Engineer: The target is a histidine kinase from Rhizobium.

Target sequence: MSEARIMSEENNSAHLSALAILEVRFPDEVMRVQQLIKIDETFRSMCEDLAAAVETLTHVDRLPESVRETRRQEYADLVDALVNEIHDAIRRSNVVVLRRPADRPKS

Starting minibinder sequence: NPAAREARREMNELIKRLIDRAKREIEDLIEQIKAIKESGGGAELGLSPGEARRSIATLIYQIRMIIPFVSILVYLLRRANERIVRRLLAA

Predicted starting complex, target first:
Amino acid sequence: MSEARIMSEENNSAHLSALAILEVRFPDEVMRVQQLIKIDETFRSMCEDLAAAVETLTHVDRLPESVRETRRQEYADLVDALVNEIHDAIRRSNVVVLRRPADRPKS
Amino acid sequence: NPAAREARREMNELIKRLIDRAKREIEDLIEQIKAIKESGGGAELGLSPGEARRSIATLIYQIRMIIPFVSILVYLLRRANERIVRRLLAA
């Protein structure tokens, strides 16, 4: 088992985690997210950061009880900010993307 | 794109505030450890030697649990700043 394959699988895991989160939040943009992950380094880095933030939030129970709920809310706010930044990036890509045949669907 | 730039600035400020808050929480925990040690090992606070030892261990554990969250916040701040720089250089 090569180290390159293991590292590739870890990167894919972070991108899959981000995609799952974004699929819930923006189900109509899943194909665009997958495209941007492949072609846009900045977008990939935002997705990797989102996955890291969400993973950290799922372990909030490790924090001291006295700060646990406050920290949970603060990290949830951070996750929302990252999701909003990613959404803005998706919207910007839609404005500049080729309009053939994707000019606002005919329906 | 002024709205997008403001949103990114607001996120960076949020991350900075979270880092500052976590640092203050760690500093407060360190001060509690110092107070126990400086009170004759807790005796002036009404603690037995065993209670003082367990309290210090608990405080140290709490610090250890906060540090990874600070580390991820610092990492995320650096990444957000790198993206801002990347956008400026691409413009």

Analyst: All structures and effects on binding here are a model's predictions, plausible but not measured.

Engineer: True or false: changing the binder's arginine 83 to lysine weakens predicted binding.

Analyst: True, it is predicted to bind less well. Arg83, on the binder's second helix, lies against target Thr42 and Met46, hydrogen bonds to Ser45 and forms a salt bridge with Asp49. The lysine mutant cannot be placed reliably, which suggests that positive charge alone is not enough.

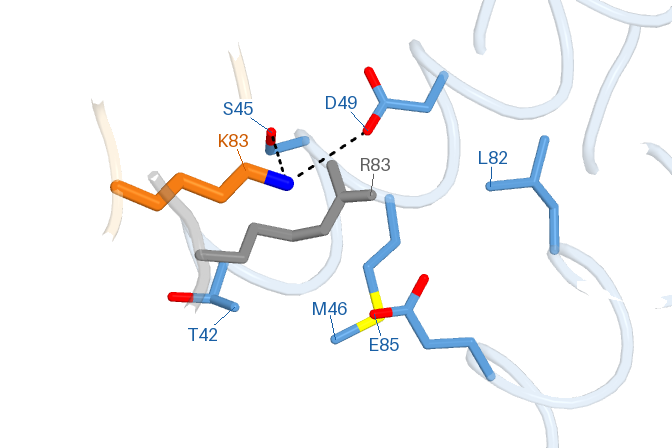
Arginine 83 to lysine, with the old side chain gray, the new one orange, and target residues including Ser45 and Asp49 blue. Only one of the repeated predictions is pictured each time, with dashes for its possible hydrogen bonds; a bond that most other predictions lack is treated as absent in the text.

Engineer: Is changing the binder's arginine 79 to lysine bad news for binding?

Analyst: Yes, the prediction is worse. Lysine keeps this second-helix position's salt bridges to target Glu48 and Asp49 but no longer rests against Asp49. Binder Arg83 also loses its packing with target Thr42 and Met46, and new contacts from binder Arg8 and Ile72 apparently do not compensate.

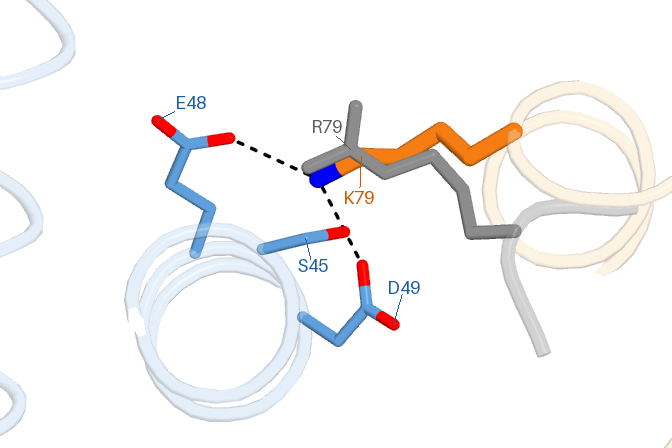
Arginine 79 to lysine, beside target Ser45, Glu48 and Asp49.

Engineer: Choose one label for the binder's arginine 83 to histidine: beneficial, detrimental or neutral.

Analyst: Strongly detrimental in the model, which finds no dependable placement. Histidine is shorter and mostly uncharged, so it probably cannot reproduce the salt bridge to target Asp49.

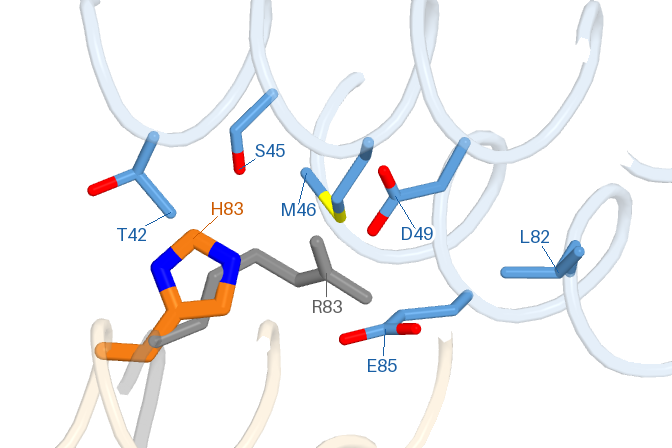
Arginine 83 to histidine, overlaid on the parent's pose near target Thr42, Ser45 and Asp49.

Engineer: True or false: with its arginine 83 changed to tyrosine, the binder falls behind the parent sequence.

Analyst: True, predicted binding is far worse, and the bound arrangement is uncertain. Tyrosine can pack and hydrogen bond, but its rigid, neutral ring is presumably a poor substitute for a flexible cation beside target Asp49.

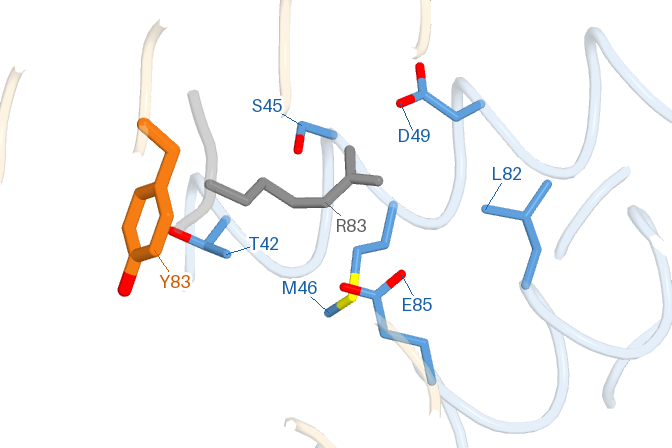
Arginine 83 to tyrosine, overlaid on the parent's pose near target Ser45, Met46 and Asp49.

Engineer: Is the binder's leucine 18 to asparagine bad news?

Analyst: No, it is very good news: predicted binding is far better, and this mutant becomes the parent sequence. Both side chains sit on the first helix against target Glu74, and elsewhere binder Phe69 gains contact with target His59. A small polar amide may suit an acidic neighbor better than leucine does, though the contacts hardly explain so large a gain.

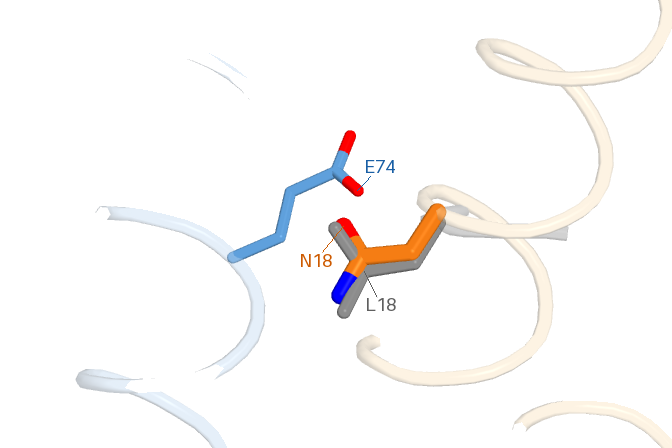
Leucine 18 to asparagine, beside target Glu74.

Engineer: Which label fits the binder's alanine 4 to tyrosine: beneficial, detrimental or neutral?

Analyst: Detrimental, by prediction. Early in the first helix, alanine just grazes target Arg92, while tyrosine finds no lasting partner. Binder Leu76 gains packing, Met11 loses some, and Arg83 trades part of its hold on target Ser45 for a salt bridge to Glu85. The harm may therefore be indirect.

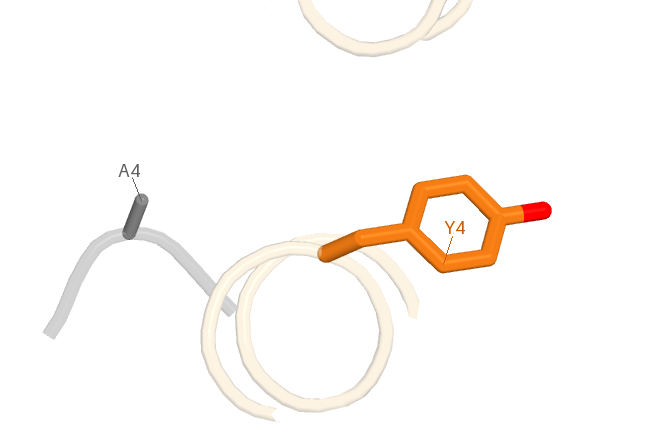
Alanine 4 to tyrosine, with the old binder overlaid on the new pose and no target residue close enough to draw.

Engineer: True or false: in the binder carrying Asn18, arginine 83 to tyrosine weakens binding.

Analyst: True, the predicted loss is large, with no trustworthy pose. In this parent sequence, Arg83 hydrogen bonds to both the backbone and side chain of target Ser45 while pairing with Asp49. A single tyrosine hydroxyl is unlikely to do all that.

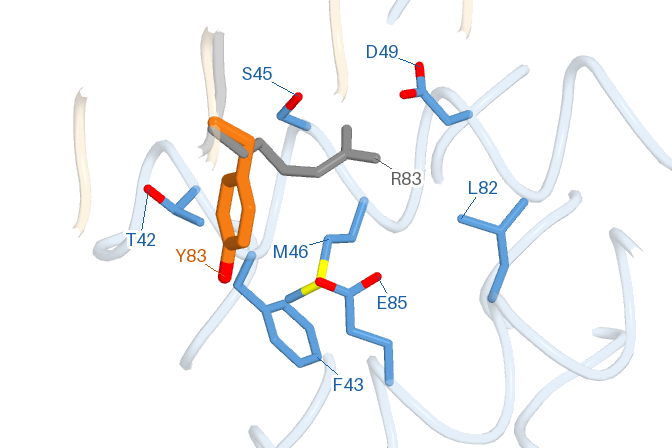
Arginine 83 to tyrosine, overlaid on the parent's pose near target Phe43, Ser45 and Asp49.

Engineer: Is arginine 83 to lysine bad news for that same binder?

Analyst: Yes, it is predicted to bind far less well, and the model cannot settle on a complex. Lysine retains the charge but lacks arginine's broad guanidinium group, which probably lets one residue engage target Ser45 and Asp49 together.

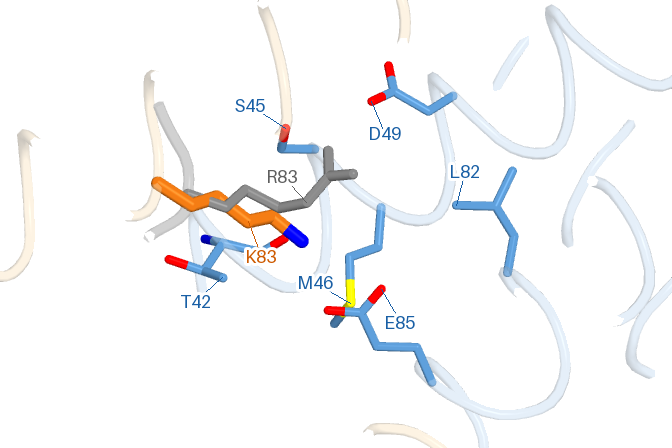
Arginine 83 to lysine, overlaid on the parent's pose near target Ser45, Met46 and Asp49.

Engineer: Choose a label for arginine 79 to lysine in this parent sequence: beneficial, detrimental or neutral.

Analyst: Detrimental, by a wide predicted margin. Here binder Arg79 bridges target Glu48 and Asp49 and hydrogen bonds to the backbone of Ser45. The mutant's contacts are too uncertain to read, but lysine's losses in both backgrounds suggest that arginine's shape matters here too.

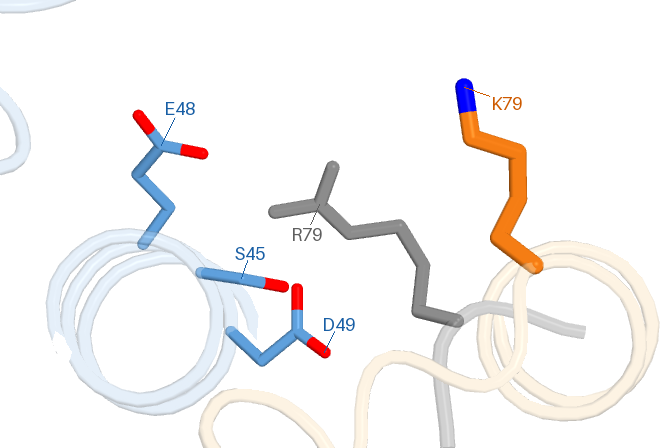
Arginine 79 to lysine, overlaid on the parent's pose near target Ser45, Glu48 and Asp49.

Engineer: True or false: changing the binder's glutamate 25 to leucine makes it bind less well.

Analyst: True, far less well in the prediction, with no reliable docking. Glu25, on the first helix, forms a salt bridge with target Arg71. Leucine cannot pair with that charge, so the replacement likely removes an anchor.

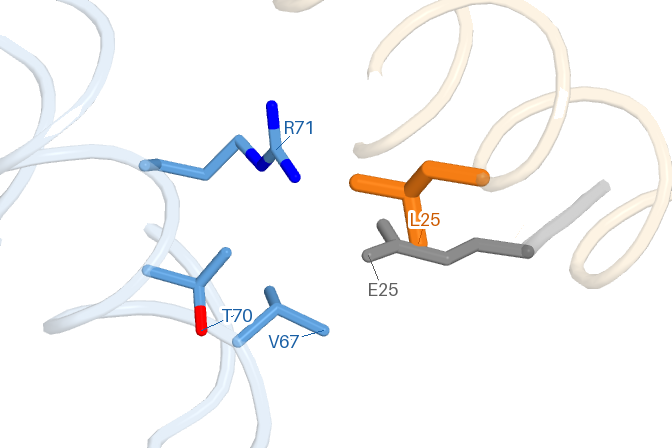
Glutamate 25 to leucine, near target Val67, Thr70 and Arg71.

Engineer: Would the binder's arginine 83 to methionine be bad news?

Analyst: Yes, expected binding drops sharply, and the pose is unresolved. Methionine is long and flexible enough that it might lie along target Thr42 and Met46, but it cannot supply arginine's polar bonds. Packing alone seems insufficient.

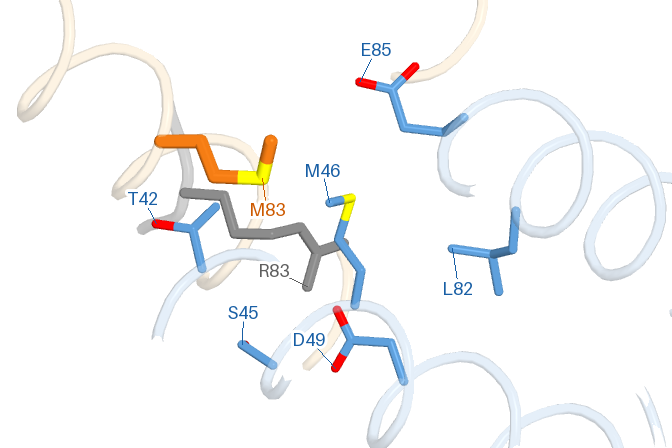
Arginine 83 to methionine, near target Thr42, Met46 and Asp49.

Engineer: Is the binder's arginine 87 to lysine beneficial, detrimental or neutral?

Analyst: Neutral in the model, so the parent sequence stays. Arg87, late in the second helix, sits near the like charge of target Arg92, whereas lysine touches target Thr42. Any relief from repulsion seems too small to matter.

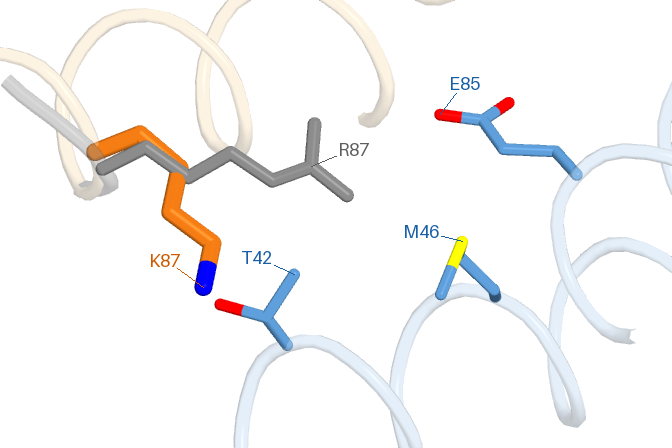
Arginine 87 to lysine, near target Thr42, Met46 and Glu85.

Engineer: True or false: the binder's isoleucine 60 to leucine costs binding.

Analyst: False; it is predicted to bind about as well, and is not kept. Neither side chain at this second-helix position maintains contact with the target, which may be why exchanging similar hydrophobic residues changes little.

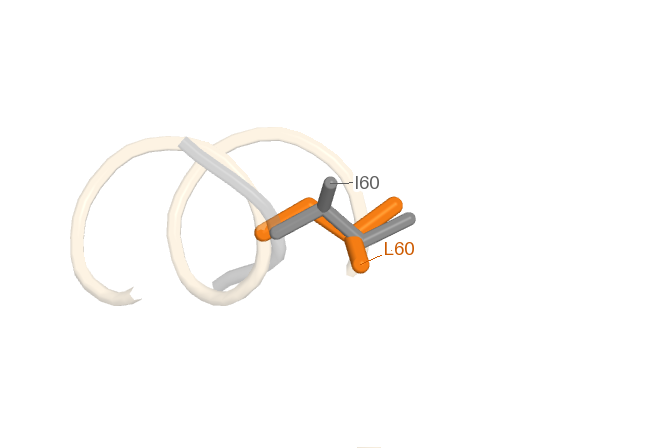
Isoleucine 60 to leucine, with no target residue close enough to draw.

Engineer: Is the binder's leucine 76 to histidine bad news?

Analyst: No, the prediction is neither good nor bad, and leucine stays. Histidine preserves this second-helix contact with target Asp49 and also reaches Leu78. Binder Val70 and Leu73 gain contacts while Met11 loses target Ala81, Leu82 and Glu85, so the changes may cancel.

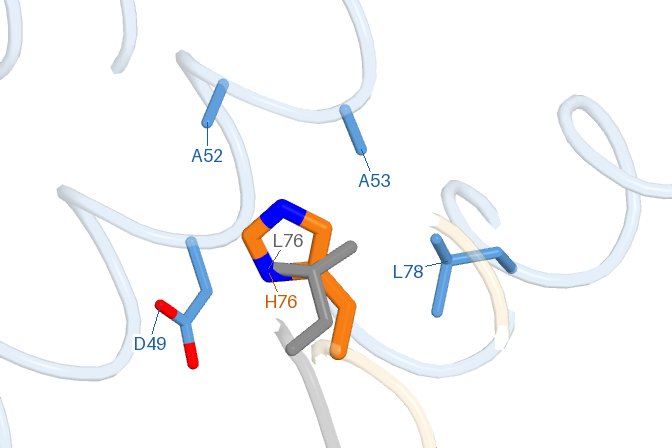
Leucine 76 to histidine, among target Asp49, Ala52, Ala53 and Leu78.

Engineer: Choose one label for the binder's arginine 86 to lysine: beneficial, detrimental or neutral.

Analyst: Neutral as computed, and not carried forward. Near the end of the second helix, lysine keeps the salt bridge to target Glu41 but gives up packing there and a hydrogen bond to Thr42. Those extra contacts appear dispensable.

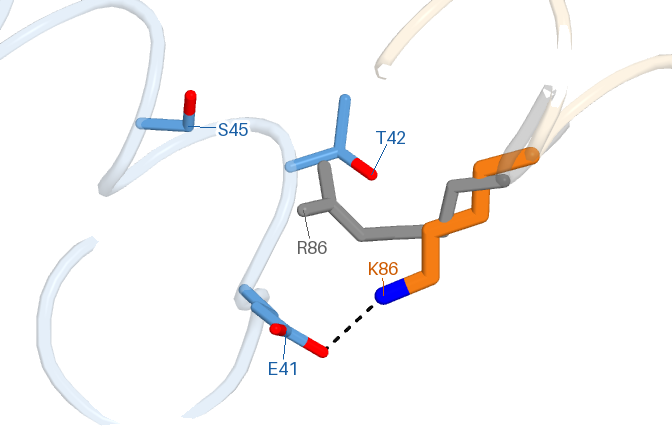
Arginine 86 to lysine, near target Glu41, Thr42 and Ser45.

Engineer: True or false: with its alanine 22 changed to glutamate, the binder no longer binds as well as the parent sequence.

Analyst: True, predicted binding is far worse. On the first helix, alanine only brushes target Arg71, while glutamate forms a salt bridge with it and hydrogen bonds to Tyr75. However, binder Asn18, Ile66 and Phe69 lose contact with target Glu74, Val67 and Arg71, respectively. The larger, charged side chain may disrupt packing worth more than its new bonds.

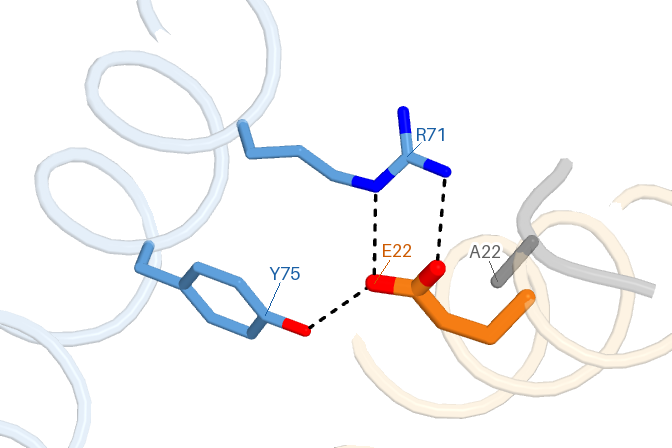
Alanine 22 to glutamate, beside target Arg71 and Tyr75.

Engineer: Is the binder's isoleucine 72 to asparagine bad news?

Analyst: No, modelled binding is about the same, so isoleucine remains. This second-helix position exchanges packing against target Tyr75 for hydrogen bonds to Thr56 and Tyr75, perhaps just repaying the cost of taking an amide out of water. Binder Val70 and Leu73 again gain contacts as Met11 loses them.

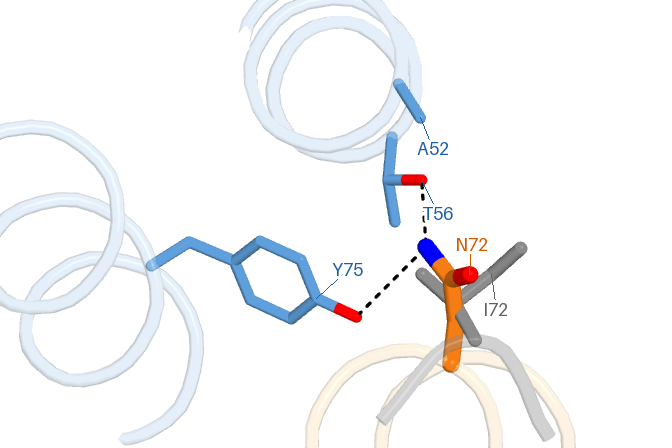
Isoleucine 72 to asparagine, near target Ala52, Thr56 and Tyr75.

Engineer: Which label fits the binder's glutamine 62 to aspartate: beneficial, detrimental or neutral?

Analyst: Beneficial in the prediction, making this mutant the parent sequence. Both second-helix side chains rest against target Pro64. Binder Leu73 gains packing with target Glu74 and Leu78, and its backbone hydrogen bonds to Tyr75, while binder Met11 loses its contacts. Similar shifts accompany neutral mutants, so they do not fully explain the improvement.

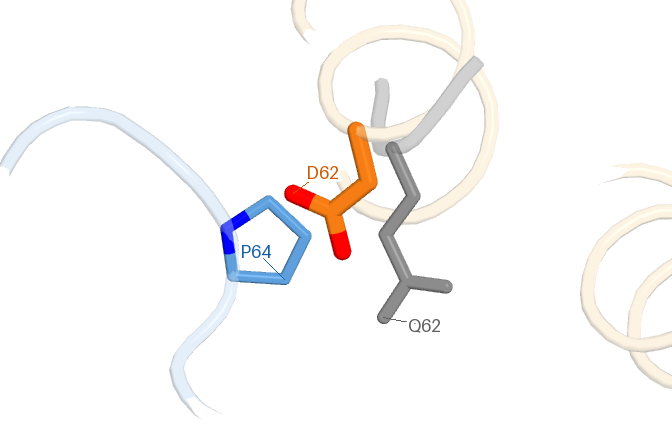
Glutamine 62 to aspartate, beside target Pro64.

Engineer: Which design ranks best overall?

Analyst: The one combining leucine 18 to asparagine with glutamine 62 to aspartate. It is predicted to bind far better than the start, with a confidently modelled interface.

Its sequence: NPAAREARREMNELIKRNIDRAKREIEDLIEQIKAIKESGGGAELGLSPGEARRSIATLIYDIRMIIPFVSILVYLLRRANERIVRRLLAA

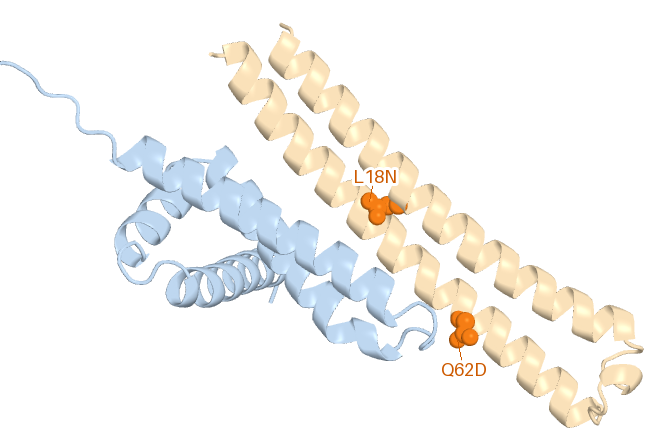
The whole final complex, with the target pale blue, the binder pale orange and the side chains that differ from the start as orange spheres.

Engineer: What does this target want from a binder?

Analyst: The predictions favor arginine at binder positions 79 and 83, facing the patch around target Ser45 and Asp49, and glutamate at binder position 25, opposite target Arg71. Binder Phe69, Leu73 and Leu76 supply hydrophobic packing across a surface that includes target Thr56, Tyr75 and Leu78. The model also prefers asparagine to leucine at binder position 18 and aspartate to glutamine at 62, for less clear reasons.

It tolerates leucine at binder position 60, asparagine at 72, histidine at 76 and lysine at 86 or 87. It argues against replacing binder Arg79 or Arg83, even with lysine, putting leucine at 25 or tyrosine at 4, and enlarging Ala22 to glutamate, where new bonds come with lost packing nearby.